The target, a glutathione-dependent protein-disulfide reductase from Betaproteobacteria: MNFLRRFGLAALASGALACVAHAAPALPYDEAADARVELNRALQQAQSERKQVLVVFGANWCGDCRELAQKMAGGPLAEHVAQRYVVTKVDVARFNKNTDLAQQMGNPIRKGIPAVAVLRADGSLVKATTGGELADARNMGDAQVLKVLEGLAEGQ

The starting design, a 67-residue minibinder: EEEYEEHKHLFNASKDMIEWLRERAKRAGDEEKVRKYEELLRFFEEYKKKGKYKEKVNRVFEYLKSQ

Computed backbone of the complex, before any changes:
Amino acid sequence: MNFLRRFGLAALASGALACVAHAAPALPYDEAADARVELNRALQQAQSERKQVLVVFGANWCGDCRELAQKMAGGPLAEHVAQRYVVTKVDVARFNKNTDLAQQMGNPIRKGIPAVAVLRADGSLVKATTGGELADARNMGDAQVLKVLEGLAEGQ
Amino acid sequence: EEEYEEHKHLFNASKDMIEWLRERAKRAGDEEKVRKYEELLRFFEEYKKKGKYKEKVNRVFEYLKSQ
């Protein structure tokens, strides 16, 4: 409860501190996390918030993955994402970790990372990027990324 | 066509992995690995220019997965 003081929303302050000196920003993928535990937590949160889950497959070595994570952390893309999704990031390491989880979601990493899948709060797949649509994120603007995400919401 | 798209992502992934490993080797003071990864980066610059080394890129990518 003391975190509800003026500094309770430290996320923005952390972003500013991430631009300081030698301290690198936290890497977007938690390599130690149990991806299924984190996914289950995201599904429960999506249920309570009446949102869907955006599962982002990637790795910290991946420059496009770091760029996508940055775009989703701030600015107009972040607001759009936060309104619709609970985000969970899944580390695939060097395409040898959590690949069974990716296969269950339409194998979106087949043509590169970062790749995403949208799940309903009950865990069923809505749609996934399967053609490497986000794998060039370093050369994409926020509007191009948003268009890809909007295509997932139109899944049938 | 599908081969080109798979090849492109393999090339980009390999380059990112090499750069990541090079920086990690630099932090560890492993000069020999730094030189090795820098050589691999030079290979990828030549590959990008010529587009002739698909099989070698695949072999490098498989190697990097074990690093």

The site consisted mostly of target loops, presenting the aromatic residues Trp61 and Phe95, accessible backbone around Ile113, and the basic residues Arg94, Lys111 and Arg138. The binder met it mainly through helix 1, with some help from helix 3. All structures and effects were computed, not measured, with each outcome drawn from a comparison of predicted interfaces. Every round mutated the best design so far, called the template.

## Round 1: position 13

Asparagine went in place of Ala13, a helix 1 residue resting against target Trp61. Predicted affinity increased, and the variant became the template. Asn13 touched target Trp61 and Phe95 and hydrogen-bonded to the Ile113 backbone. Its short amide probably helped by satisfying a polar group that a methyl could not.

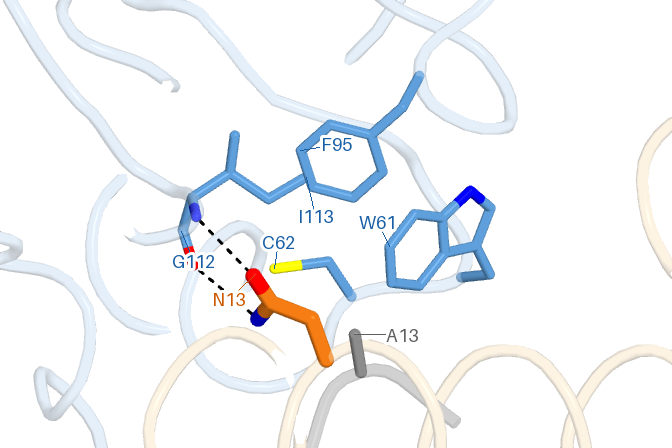
Asparagine (orange) in place of Ala13 (gray), with target Trp61, Phe95 and Ile113 (blue). Each close-up shows one of several predicted models, with close polar atoms joined by dashes; a bond that most other predictions lack is treated as absent in the text.

## Round 2: position 65

Helix 3 received arginine in place of Lys65, which grazed target Arg94, Phe95 and Asn96. Predicted binding hardly changed, so the template stood. Arg65 hydrogen-bonded to the target's Phe95 backbone, perhaps gaining only enough to pay for ordering a flexible side chain.

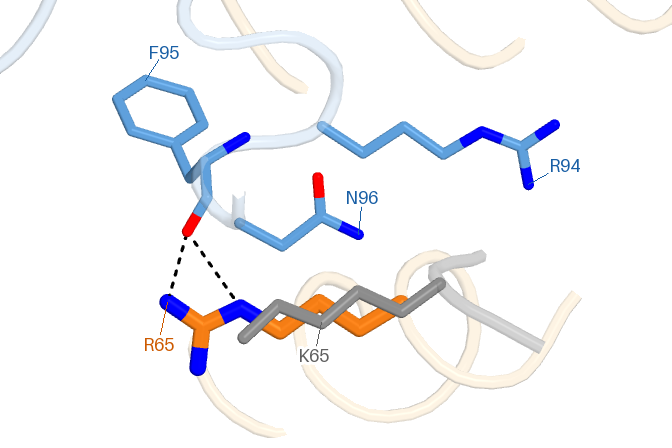
Arginine in place of Lys65, beside target Arg94, Phe95 and Asn96.

## Round 3: positions 13, 24 and 64

This round put serine in place of Asn13, lysine in place of Arg24 and glutamate in place of Leu64. Asn13 bonded to target Ile113, Arg24 had no stable partner, and Leu64 brushed target Arg94. The variant underperformed severely in silico and yielded no reliable pose. Serine may have been too short for the backbone bond, but its effect was not isolated.

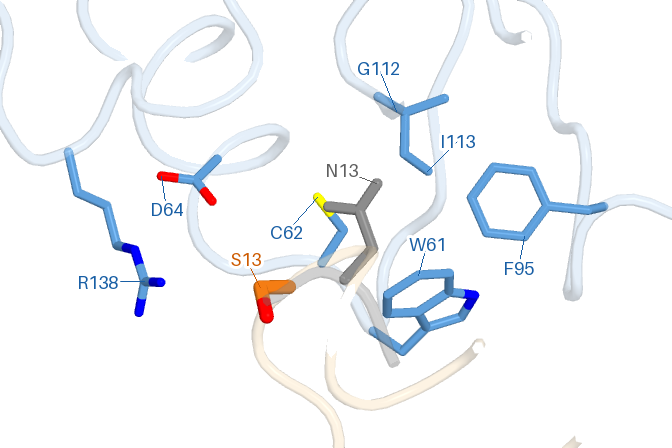
Serine in place of Asn13, near target Trp61, Phe95 and Ile113.

## Round 4: position 13

Tryptophan was tried in place of Asn13, which contacted target Trp61, Phe95 and Ile113. Predicted affinity decreased sharply. The binder could not be placed with confidence; presumably the indole was too bulky and could not reproduce the amide's hydrogen bond.

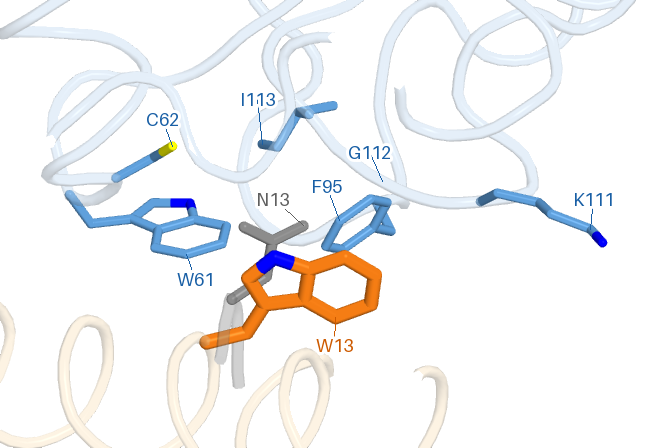
Tryptophan in place of Asn13, with target Trp61, Phe95 and Ile113.

## Round 5: position 6

Arginine in place of Glu6 reversed a helix 1 charge that lightly touched target Lys111. The variant performed about evenly in silico and was not kept. Arg6 found no lasting partner, suggesting that this position contributed little here.

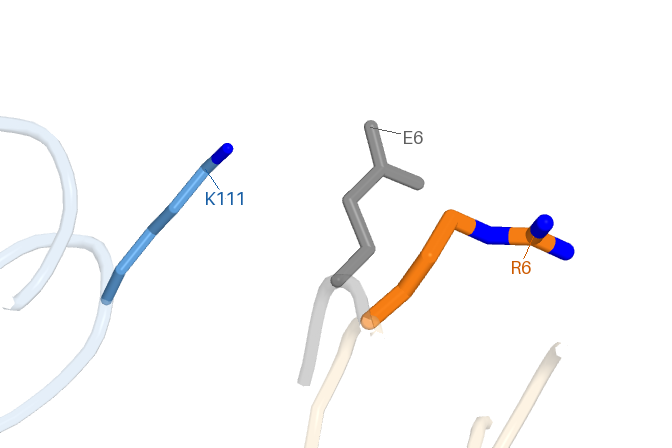
Arginine in place of Glu6, near target Lys111.

## Round 6: position 7

Tyrosine went in place of His7, a helix 1 residue without persistent target contact. The mutation was predicted to improve binding and was carried forward. Tyr7 also stayed off the target, but binder Glu6 gained a salt bridge to target Arg110, so the benefit may have been indirect.

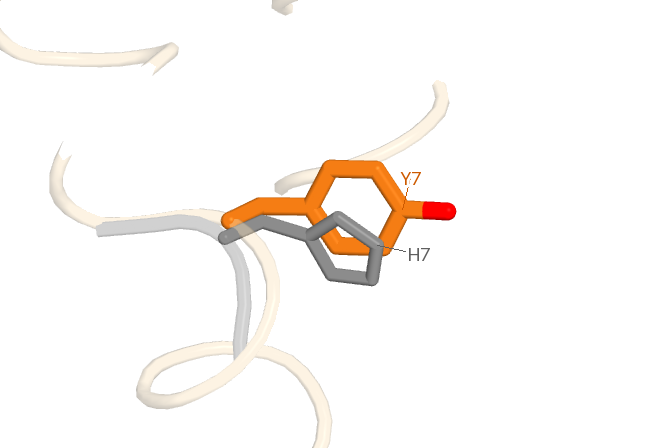
Tyrosine in place of His7, with no target residue close enough to show.

## Round 7: positions 10 and 16

Helix 1 received asparagine in place of Leu10 and threonine in place of Asp16. Leu10 lay against target Phe95, Lys111 and Gly112, while Asp16 engaged target Trp61, the Gly63 backbone and Arg138. A large decrease in predicted affinity followed, with no dependable pose. Losing hydrophobic packing, the Arg138 salt bridge or both could have been responsible.

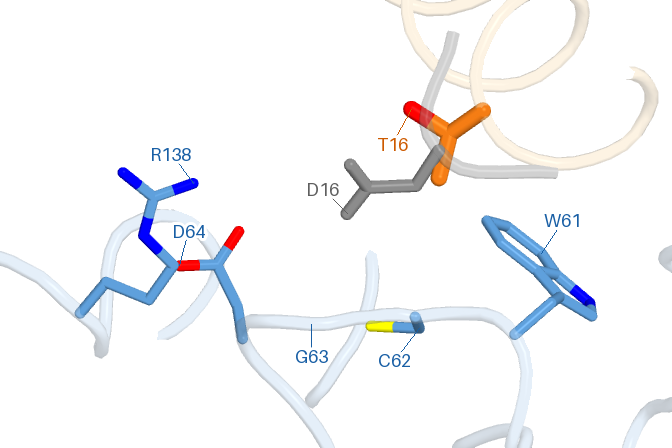
Threonine in place of Asp16, with target Trp61, Gly63 and Arg138.

## Round 8: position 27

Glutamate was tested in place of Arg27, on helix 1 but outside the interface. Predicted affinity held roughly level, and the template stayed. Glu27 was equally unengaged, which likely explained the indifference to charge.

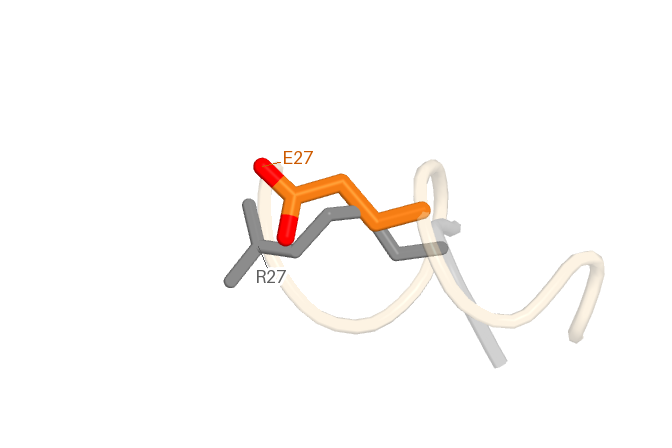
Glutamate in place of Arg27, with no target residue near enough to draw.

## Round 9: position 64

Arginine went in place of Leu64 on helix 3, whose backbone now hydrogen-bonded to target Arg94. The mutation was about neutral in silico and was dropped. Arg64 leaned against that target arginine, with packing possibly offsetting charge repulsion.

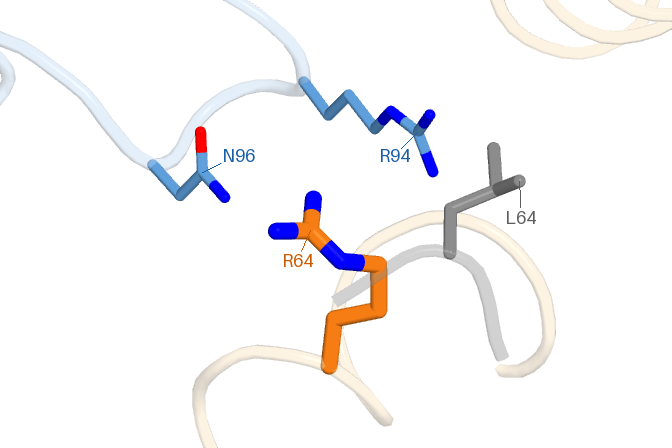
Arginine in place of Leu64, near target Arg94 and Asn96, with the old binder overlaid on the new pose.

## Round 10: positions 9 and 43

Glycine in place of His9 accompanied leucine in place of Phe43. His9, on helix 1, touched target Gly132 and Ala135; Phe43, on helix 2, lay off the interface. The pair outperformed the template in silico, and both were kept. Gly9 only skimmed the target and Leu43 stayed clear. However, binder Lys8 gained a salt bridge to target Asp136, and binder Asn12 a hydrogen bond to the target's Ala135 backbone. Removing the imidazole may have let these neighbors approach.

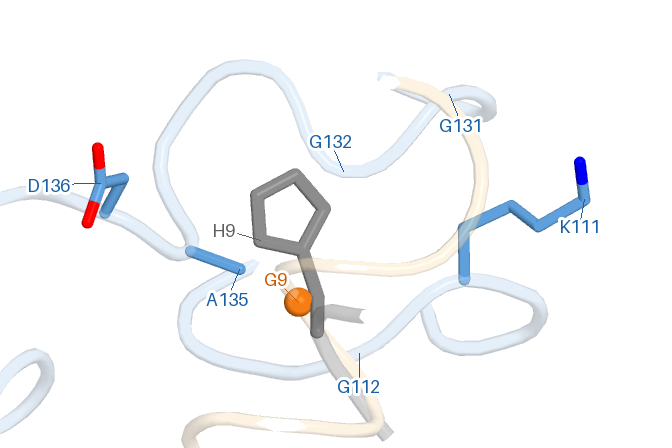
Glycine in place of His9, with target Gly132, Ala135 and Asp136.

## Round 11: position 9

Histidine returned in place of Gly9, which grazed target Lys111, Gly112 and Ala135. This was predicted to impair binding, so glycine stayed. His9 regained its packing, but the bonds from binder Lys8 and Asn12 disappeared. Because Leu43 remained, the result suggested that glycine itself had helped.

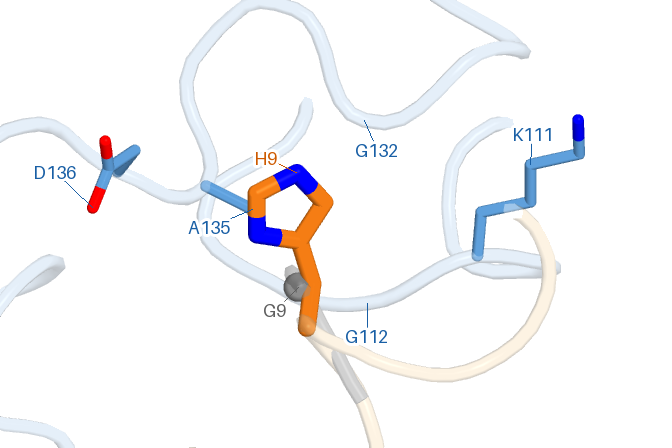
Histidine in place of Gly9, with target Gly132, Ala135 and Asp136.

## Round 12: positions 2 and 9

Histidine in place of the loosely contacting Gly9 was paired with threonine in place of Glu2, an unengaged loop residue. Predicted affinity was essentially unchanged, and the template stood. His9 now also hydrogen-bonded to the target's Gly132 backbone. Thr2 apparently offset the cost of histidine, though it had no target contact to explain why.

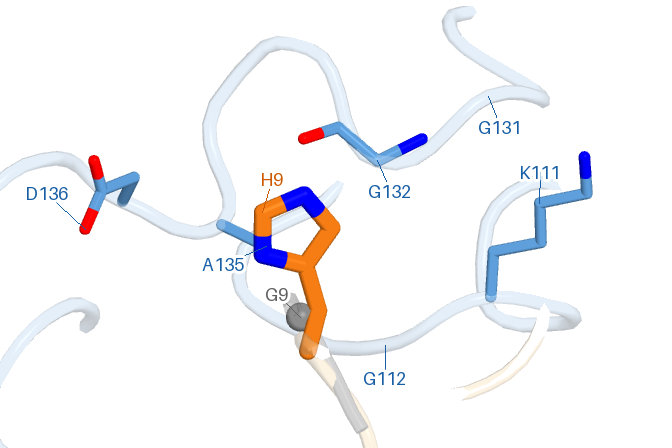
Histidine in place of Gly9, beside target Gly131, Gly132 and Ala135.

## Round 13: position 13

Glutamine in place of Asn13 lengthened the amide lying against target Trp61, Phe95 and Ile113. In silico, the variant underperformed by a wide margin. Gln13 bonded to the target backbone at Ile113 and Ala135 but lost Phe95, and binder Glu6, Lys8 and Leu10 shed contacts too. The extra methylene probably disturbed the seating of the helix.

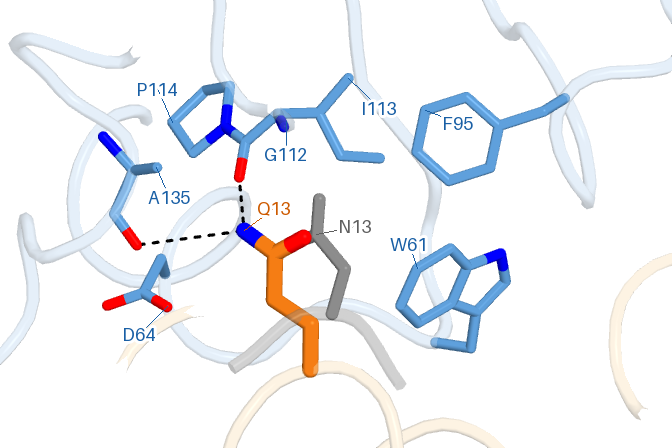
Glutamine in place of Asn13, with target Trp61, Ile113 and Ala135.

## Round 14: positions 16 and 66

Phenylalanine went in place of Asp16, the partner of target Gly63 and Arg138, and aspartate in place of Ser66, unengaged on helix 3. Predicted affinity fell steeply. Phe16 pressed against target Trp61, Cys62, Gly63 and Arg138, while Asp66 stayed clear. The lost hydrogen bond and salt bridge were plausible causes, although neither mutation was tested alone.

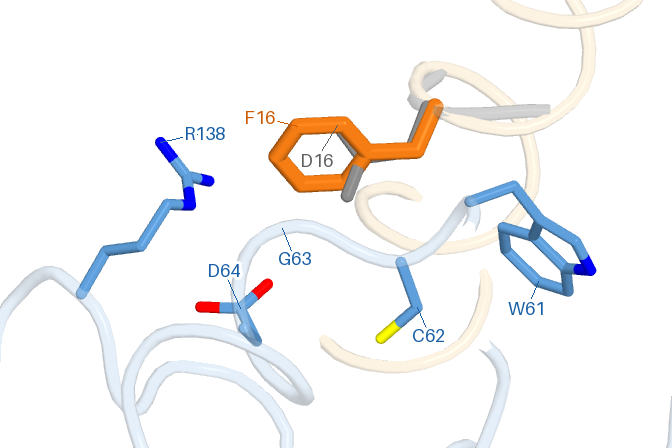
Phenylalanine in place of Asp16, with target Trp61, Gly63 and Arg138.

## Round 15: positions 16 and 17

Glycine in place of Asp16 came with tryptophan in place of Met17. Asp16 still held target Gly63 and Arg138, and Met17 touched target Trp61 and Arg94. The variant roughly tied in silico and was not adopted. Trp17 kept methionine's partners, the pose shifted, and binder Glu19 took over the salt bridge to target Arg138, perhaps compensating for the missing aspartate.

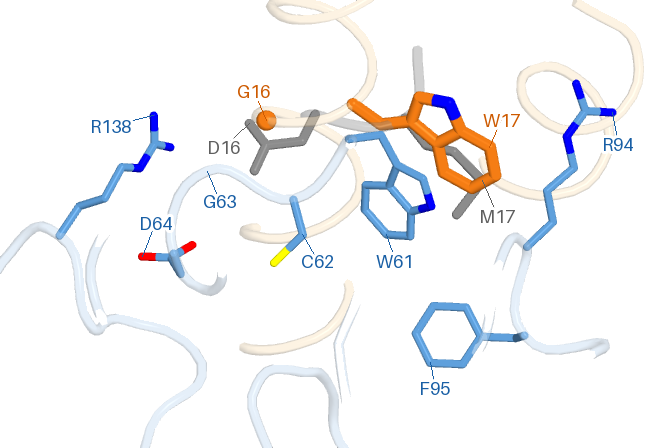
Glycine and tryptophan in place of Asp16 and Met17, with target Trp61, Arg94 and Arg138.

## Round 16: position 64

Phenylalanine was tried in place of Leu64, then in marginal contact with target Arg94. Predicted affinity decreased. Phe64 touched that arginine just as lightly, and the contacts did not explain the loss.

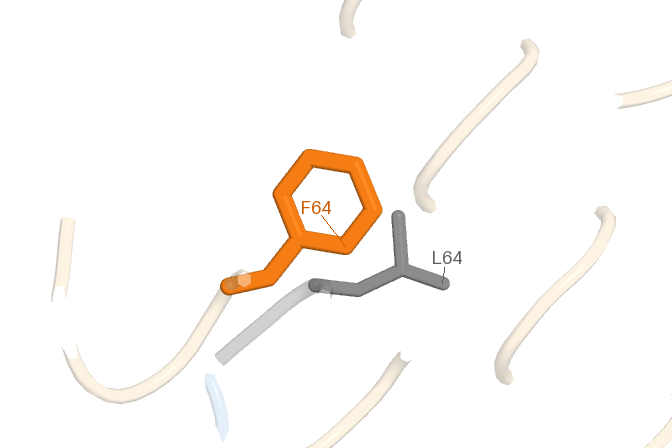
Phenylalanine in place of Leu64, with no target residue close enough to appear.

## Round 17: positions 2, 9 and 24

This round combined threonine in place of Glu2, histidine in place of Gly9 and glutamate in place of Arg24. Glu2 was unengaged, Gly9 skimmed the target, and Arg24 on helix 1 sat near the like charge of target Arg94. The combination outperformed the template in silico and replaced it. His9 again bonded to target Gly132, and binder Glu1 paired with target Lys111. Only Glu24 distinguished this variant from round 12; lacking a stable contact, it probably helped by relieving repulsion.

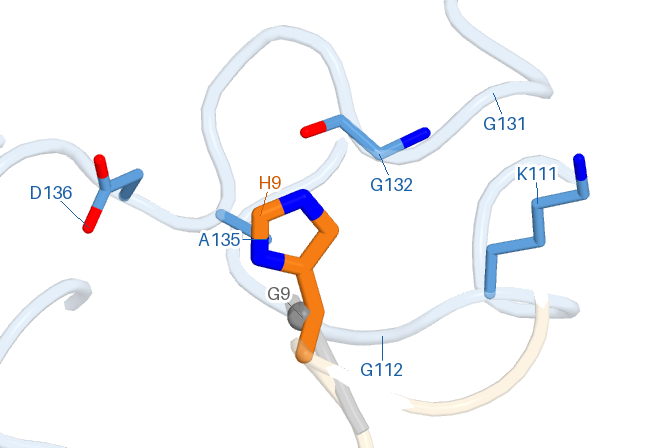
Histidine in place of Gly9, with target Lys111, Gly132 and Ala135.

## Round 18: positions 13 and 61

Serine went in place of Asn13, still bonded to target Ile113, and isoleucine in place of Phe61, which met target Phe95 from helix 3. Together they were predicted to impair binding greatly. Ser13 kept the aromatic contacts without the backbone bond, and Ile61 scarcely reached target Phe95. Either loss could have mattered.

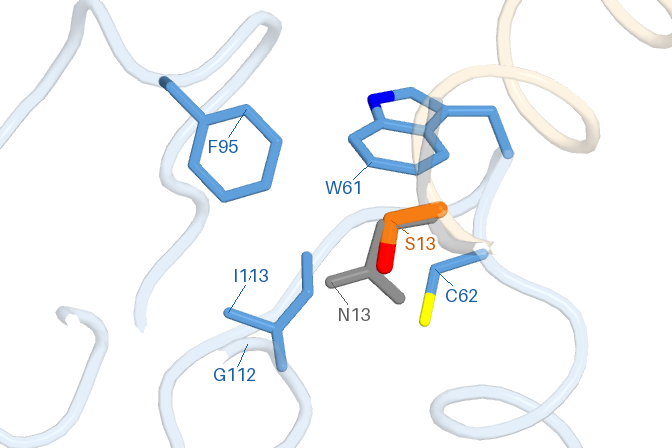
Serine in place of Asn13, beside target Trp61, Phe95 and Ile113.

## Round 19: positions 1, 10 and 64

The mutations were phenylalanine in place of Glu1, proline in place of Leu10 and lysine in place of Leu64. Glu1 paired with target Lys111, Leu10 covered target Phe95, Lys111 and Gly112, and Leu64 brushed target Arg94. Predicted affinity decreased heavily, and no trustworthy pose emerged. Proline may have distorted helix 1, though the effects could not be separated.

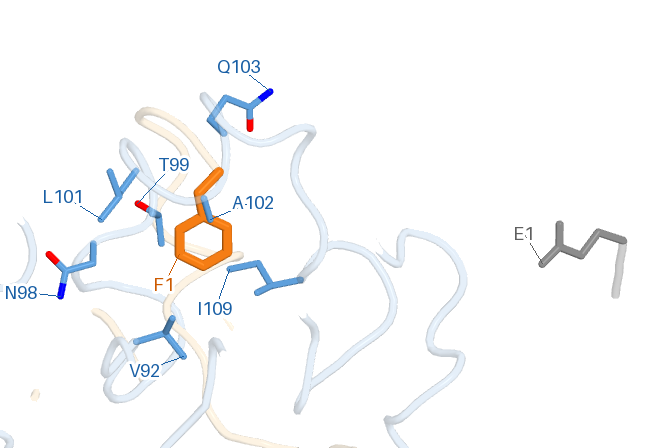
Phenylalanine in place of Glu1, overlaid on the earlier pose, with target Asn98, Ala102 and Ile109.

## The best design and the target's preferences

The best design came from round 17: ETEYEEYKHLFNNSKDMIEWLREEAKRAGDEEKVRKYEELLRLFEEYKKKGKYKEKVNRVFEYLKSQ

It carried Thr2, Tyr7, Asn13, Glu24 and Leu43, and far outperformed the start in silico, with a confidently predicted interface.

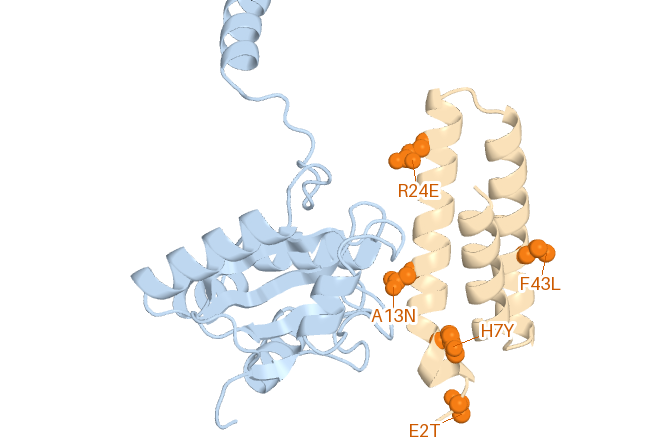
The final complex, with the target pale blue, the binder pale orange and side chains that differ from the start as orange spheres.

The predictions favored a helix combining hydrophobic packing with hydrogen bonds to the target's backbone. Binder Leu10, Met17, Trp20 and Phe61 covered target Trp61 and Phe95, with binder Leu21 against target Arg94. Position 13 called for asparagine, bonded to target Ile113: alanine did worse, and glutamine, tryptophan and both serine-containing variants far worse.

The models also favored a carboxylate for target Arg138, normally binder Asp16, and glutamate over arginine at position 24, near target Arg94. Position 9 depended on context, with glycine preferred unless histidine came with Thr2. The changes to avoid were resizing residue 13, placing phenylalanine at 64 and, judging only from combined mutations, putting a polar residue or proline at 10 or leaving target Arg138 without an acidic partner.